The target is the bacterial transcriptional repressor NrdR.

Target sequence: MKCPYCGFEEQKVLDSRPAREGEAIRRRRECVACSRRFTTFEEPERPRLFVVKRDGTREEFSRDKCLNSMLIACRKRGVGVDILRETVERIERDLFQEYEDEVTSQCIGDRVLQQLFAIDSVAYVRFASVYKEFETVGDFKQVIETMVQDPGVGRQALGVGESAL

Starting minibinder sequence: QKKKYTPKDILELLFSAIPSPVYKKNGSDKVLEIEDEFDDEIDKVDPKDQLEVFEKFLKKFLKEFGLEDLFDEIVEVAKELLKLV

Backbone model:
Amino acid sequence: MKCPYCGFEEQKVLDSRPAREGEAIRRRRECVACSRRFTTFEEPERPRLFVVKRDGTREEFSRDKCLNSMLIACRKRGVGVDILRETVERIERDLFQEYEDEVTSQCIGDRVLQQLFAIDSVAYVRFASVYKEFETVGDFKQVIETMVQDPGVGRQALGVGESAL
Amino acid sequence: QKKKYTPKDILELLFSAIPSPVYKKNGSDKVLEIEDEFDDEIDKVDPKDQLEVFEKFLKKFLKEFGLEDLFDEIVEVAKELLKLV
């Protein structure tokens, strides 16, 4: 590989060890031309997962964007950030197992809603309102009505909203 | 998961939903401020006055963001949801 300092393409490896919980190999390298040292991480190539939005646009799935959406929904609710991080990691892991290249924003939104229903009902309703957007007041009525009448069924009945994802 | 909802719970859920899309787009501290004021006031009144408090703060929110045309429809939805509890 190219030395980041002088561009010479030969180095010696000084040290190699597991990193990132065994998911990568950390290598300490020394350039044979300039003697400067640098660190590299070697990881398996992973296919990127793309989110297909309602309007047909595509963007790469972002763990941070998903987490931020949940944090906004949980504002003032006393839900721990670590709980939300673990939830996003679980959603991400499931998506990578079930999809090769693409997933709809609707699918991600539905999974987030399923998790928020178990975590906090106010956060669930806040996320659903953003997910469905202000297209009709009836959408808000339907979400809350379903929750009140049959909490077990309400976890799935939300229509399409794309702005949160 | 058989949660029993009170009239106050319904109004709080509905008032949490309606401002959230505006907060997402604008990030306005005004949305958070109005939500806080509603949460404080709704706790202080008798159950029979809770709908009036909801209408007061809904009107304040809708006026702040130019959505006054939605007032009557949202209040109608609130009244319909309150019949379920």

Every statement about binding rests on a prediction of the interface, so structures and outcomes alike are computed rather than measured.

## Candidate 1: P21A and L84K

The first candidate combines P21A in binder helix 1 with L84K in helix 4, and comes out about level with the starting design in the prediction. Binder L84 lies against target E145 and Q149, whereas the lysine trades this packing for a salt bridge with E145. Alanine at position 21, like proline, only grazes target S129 and V130. The replacements may each be neutral or may cancel out, and the starting design remains the current lead.

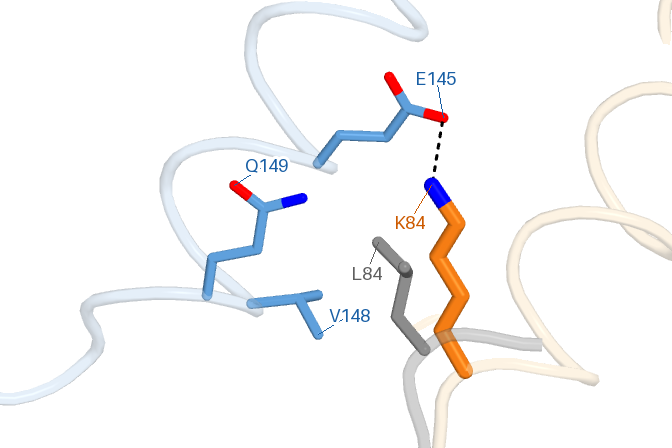
L84K is shown with the old side chain in gray, the new one in orange, and target E145, V148 and Q149 in blue. These views use one predicted model apiece and draw its polar contacts as dashes; the text goes by what most predictions agree on, which may be fewer bonds.

## Candidate 2: I10W and I74M

Together, I10W in helix 1 and I74M in helix 4 are predicted to be severely damaging. In the current lead, I10 rests on target V148 and I74 on target V137, but the candidate cannot be placed reliably on NrdR. Tryptophan may be too bulky for the space isoleucine occupies, although the methionine could also be responsible.

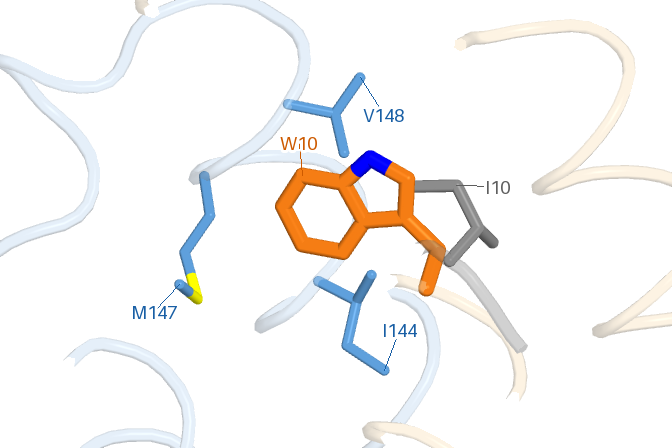
I10W is laid onto the earlier design's pose, beside target I144, M147 and V148.

## Candidate 3: E73L and E80W

With E73L and E80W, both in helix 4, the design is expected to be a weaker binder than the current lead. Binder E73 originally contacts target V137, while E80 lies along target K141 and pairs with its charge. The candidate has no dependable pose, but tryptophan cannot form that salt bridge, which is one plausible cost.

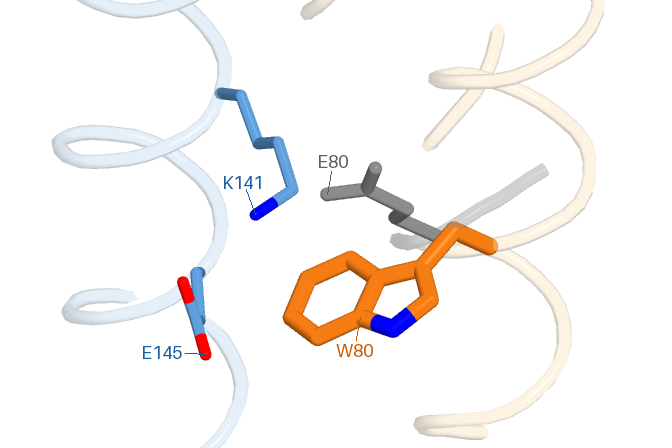
E80W is shown with target K141 and E145.

## Candidate 4: E12M and K24H

The helix 1 replacements E12M and K24H come out ahead in the prediction, and both enter the current lead. Binder E12 has no consistent partner, while methionine just reaches target R77. Histidine at position 24 sits against target V130, as lysine did. A largely uncharged ring may suit that hydrophobic neighbor better, but such small changes in contact do not reveal which replacement matters.

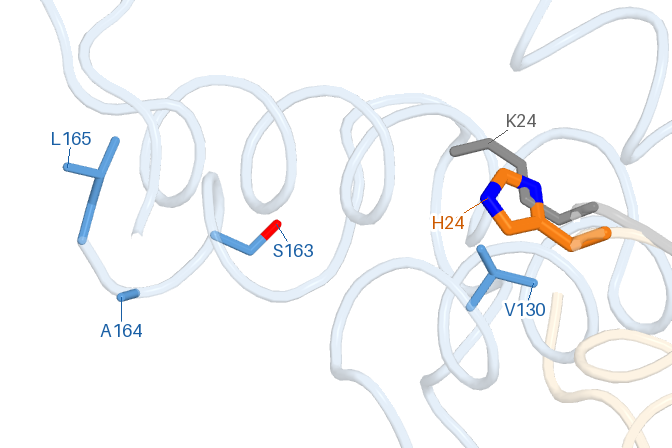
K24H is shown with target V130, S163, A164 and L165.

## Candidate 5: K2N and L84K

Pairing K2N in the N-terminal loop with L84K puts the candidate behind the current lead in the prediction. Either residue at position 2 only brushes target P151. Binder K84 retains contact with target E145 and adds a salt bridge to it, but gives up leucine's packing against V148 and Q149. Elsewhere, binder A17 gains a backbone hydrogen bond to target S129. The new polar contacts may not repay the lost packing, though L84K is not tested alone.

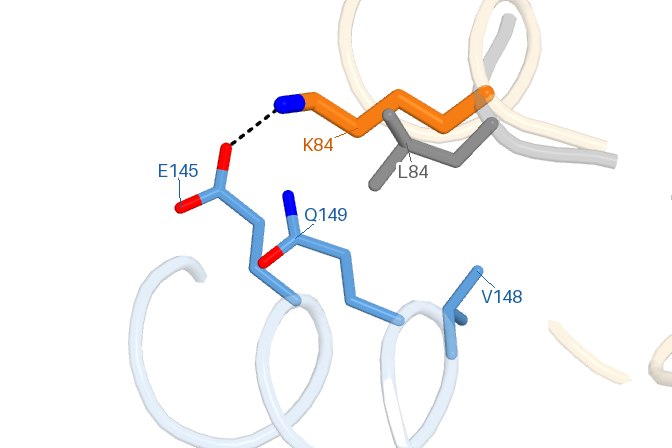
L84K appears beside target E145, V148 and Q149.

## Candidate 6: A17K and L70Y

A candidate carrying A17K in helix 1 and L70Y in helix 4 is expected to be a much weaker binder. In the current lead, A17 fits against target V125 and F140, while L70 lightly touches target V137. No reliable arrangement emerges after the replacements. A long, charged lysine probably fits poorly where a methyl group meets a hydrophobic surface, although the tyrosine may contribute.

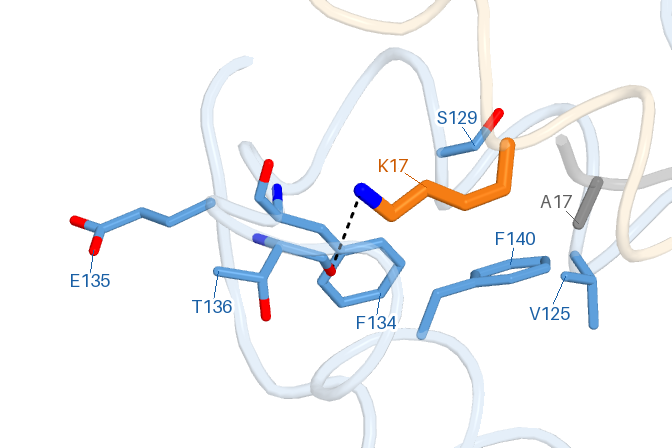
A17K is shown among target residues including V125, S129 and F140.

## Candidate 7: P21A

On its own, P21A is predicted to be advantageous, and it joins the current lead. Proline here contacts target S129, whereas alanine settles against F140. Binder Y5 gains packing with target M147, and binder L13 with V125 and M147. In exchange, binder Y23 leaves target I72, and binder E35 loses its salt bridge to target K76.

Proline lacks the amide hydrogen needed for regular helical bonding, so removing it may let helix 1 seat better. The result also suggests that L84K offsets a benefit in the first candidate, although the backgrounds differ.

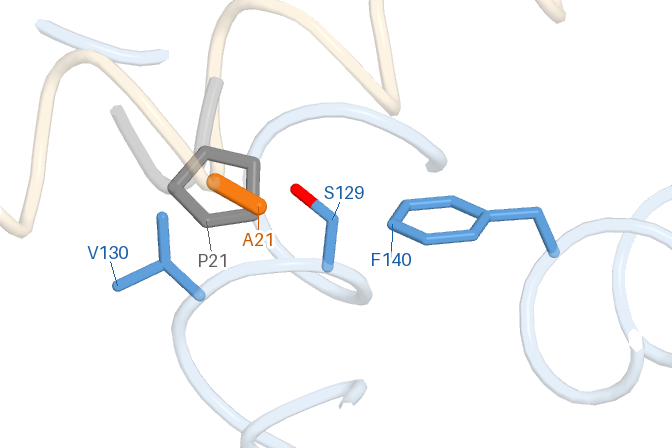
P21A is shown with target S129, V130 and F140.

## Candidate 8: A17L and E80F

The combination of A17L and E80F falls far behind the current lead in the prediction. Leucine keeps alanine's contacts with target V125 and F140 and reaches I144, but the backbone hydrogen bond to S129 disappears. Phenylalanine at position 80 lies against target K141 and E145 without the former salt bridge. Binder L13 also loses target S121 and M147, and binder S20 loses target R126. Extra bulk at position 17 may displace helix 1, though its effect cannot be separated from that of the missing charge pair.

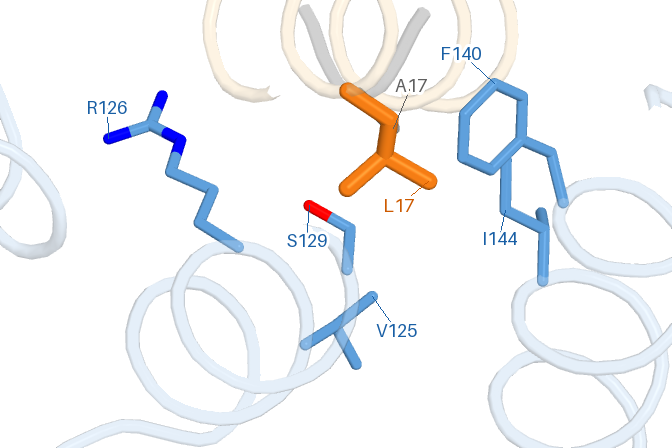
A17L is shown with target V125, R126, S129, F140 and I144.

## Candidate 9: L14Y and E35Q

L14Y in helix 1, together with E35Q in helix 2, is predicted to be strongly damaging. Tyrosine preserves leucine's contact with target I144 and adds F140. Glutamine exchanges the salt bridges to target R75 and R126 for a hydrogen bond to R126.

The surrounding contacts also shift. Binder D39 and D40 gain salt bridges as D36 loses its own, binder L13 parts from target M147, and binder A17 from target V125. Either the loss of charge beside a basic patch or crowding by the tyrosine could explain the outcome.

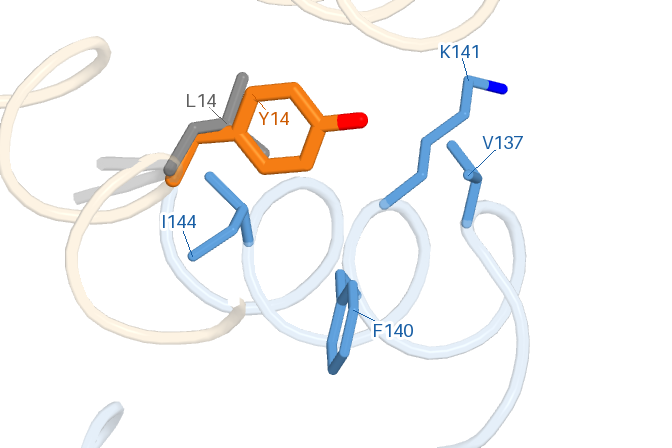
L14Y is shown with target V137, F140, K141 and I144.

## Candidate 10: K3R and L13F

Introducing K3R in the N-terminal loop and L13F in helix 1 yields what is expected to be a stronger binder, and both are carried forward. Neither residue at position 3 holds a steady contact in this comparison. Phenylalanine meets the same target residues as leucine: S121, V122, V125, I144 and M147. Its broad ring may fill this mostly hydrophobic patch more completely, though a contribution from arginine is not excluded.

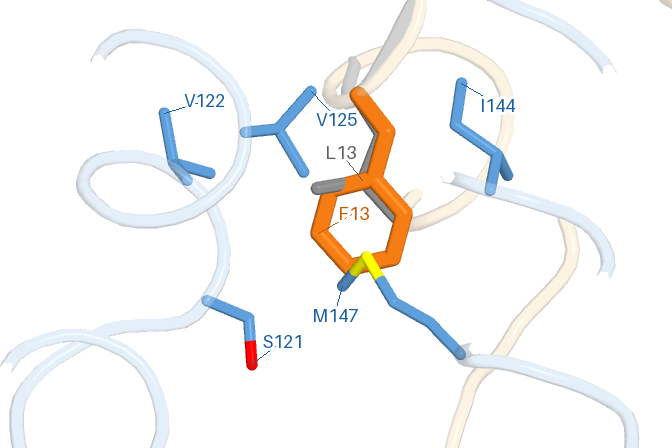
L13F is shown with target S121, V122, V125, I144 and M147.

## Candidate 11: A17G and S28D

A17G, accompanied by the loop replacement S28D, comes out ahead in the prediction, making this candidate the current lead. Glycine keeps the backbone hydrogen bond to target S129 but lacks alanine's packing against F140. Binder A21 also loses F140, and binder L84 loses target V148. Position 28 has no persistent partner before or after.

These contacts do not explain the gain. Glycine might permit a closer approach, consistent with the poor outcomes for lysine and leucine, but each of those comparisons includes a second replacement, as does this one.

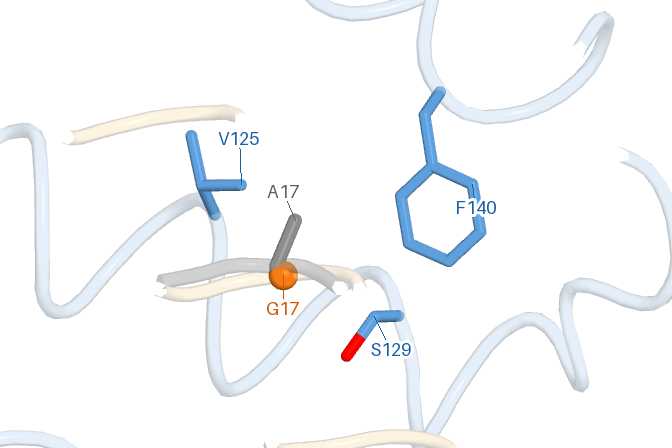
A17G is shown with target V125, S129 and F140.

## Candidate 12: F13M and D39V

With F13M in helix 1 and D39V in helix 2, the design is expected to bind far more weakly than the current lead. Methionine touches the same target residues as phenylalanine. Binder D39 only skims target R126, and valine only skims K76. Among other shifts, the salt bridge to target K76 passes from binder D36 to D40. Losing both an aromatic ring and an acid near basic residues may be costly, but the contacts hardly account for so large a decline.

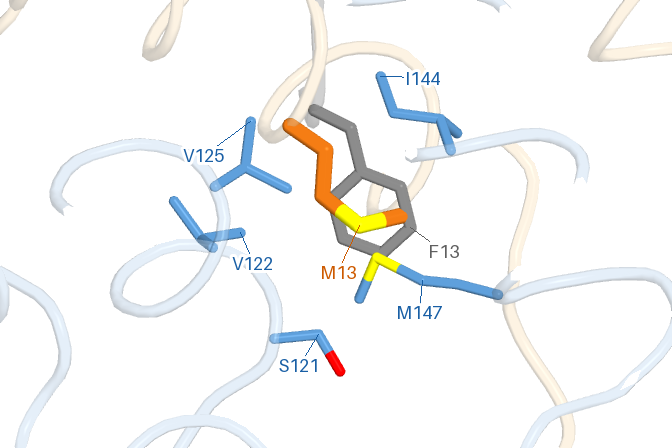
F13M is shown with target S121, V122, V125, I144 and M147.

## Candidate 13: F13M and V77T

When F13M is paired with V77T in helix 4, the candidate ends up far behind in the prediction. Position 13 keeps its neighbors, and threonine, like valine, contacts target V137 and K141. Target K76 again switches from binder D36 to D40. Threonine resembles valine in shape but brings a hydroxyl into a largely nonpolar contact, which may add a penalty for shedding water.

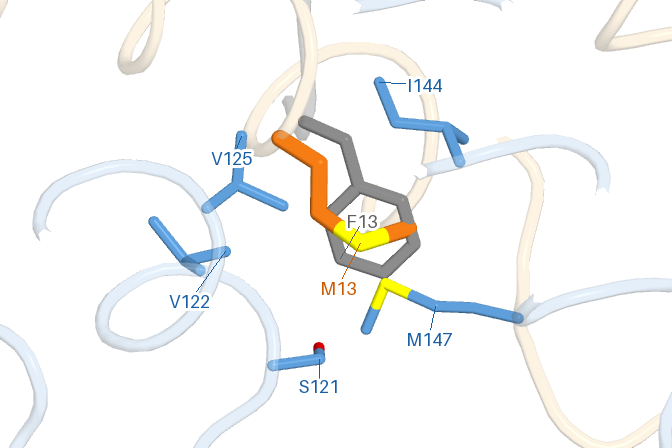
F13M appears against target S121, V122, V125, I144 and M147.

## Candidate 14: F13M

F13M alone is predicted to be damaging, so phenylalanine stays. The target partners of position 13 are unchanged, while binder Y5 loses a hydrogen bond to target S121. New contacts from binder D39 to target R126 and from binder L84 to target E145 apparently do not compensate. A rigid ring therefore seems to suit this patch better than a flexible chain. The steeper declines of the two preceding candidates suggest that D39V and V77T carry costs of their own.

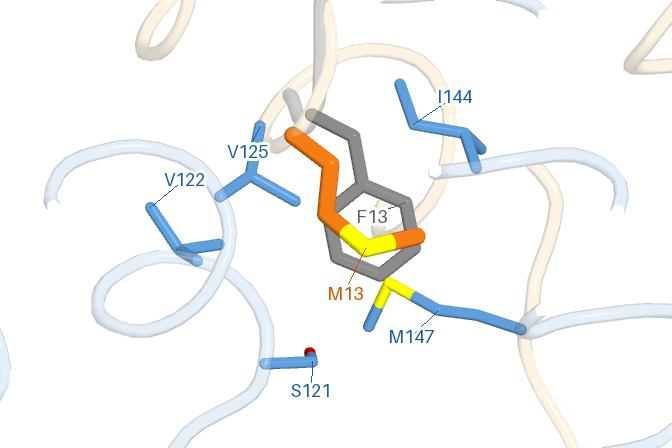
Target S121, V122, V125, I144 and M147 are drawn around F13M.

## Candidate 15: S16G

The single replacement S16G in helix 1 comes out behind the current lead in the prediction. Serine rests against target R126, which glycine scarcely reaches, although binder D39 and D40 gain salt bridges to target R126 and K76, respectively. Lost packing or a more flexible helix may be responsible.

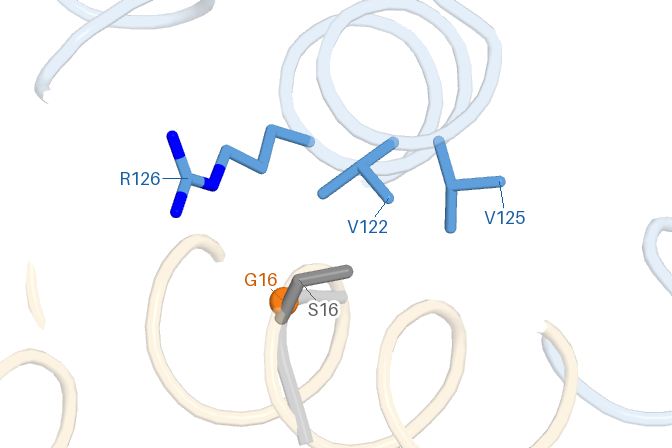
S16G is shown with target V122, V125 and R126.

## The final design

Candidate 11 is the best design overall, carrying K3R, E12M, L13F, A17G, P21A, K24H and S28D. It comes out far ahead of the starting design in the prediction, and its interface is modelled with confidence.

Final sequence: QKRKYTPKDILMFLFSGIPSAVYHKNGDDKVLEIEDEFDDEIDKVDPKDQLEVFEKFLKKFLKEFGLEDLFDEIVEVAKELLKLV

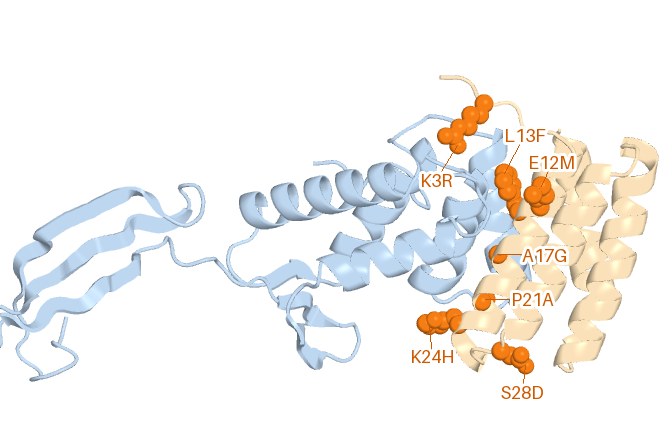
The final complex is shown with the target in pale blue, the binder in pale orange, and side chains that differ from the start as orange spheres.

## What NrdR asks of a binder

On binder helix 1, the predictions favor an aromatic F13 against the target patch around V122, V125, I144 and M147, supported by hydrophobic L14 and I18 on target I144 and F140. They prefer serine to glycine at position 16, beside target R126, and alanine to proline at position 21. Position 17, whose backbone bonds to target S129, appears to need a very small residue, while H24 covers target V130.

On helix 2, the predictions favor acids, with E35 and D36 engaging the basic patch of target R75, K76 and R126. Helix 4 offers nonpolar I74, V77 and L81 to the target surface around V137, K141 and I144, and acidic E80 to the charge of K141. In the final model, binder R3 and Y5 also hydrogen-bond to target S121.

The predictions most directly discourage F13M and S16G. Paired replacements argue more tentatively against added bulk at positions 10, 14 and 17, polar residues at 77 and 84, and removal of the acids at 35, 39 and 80.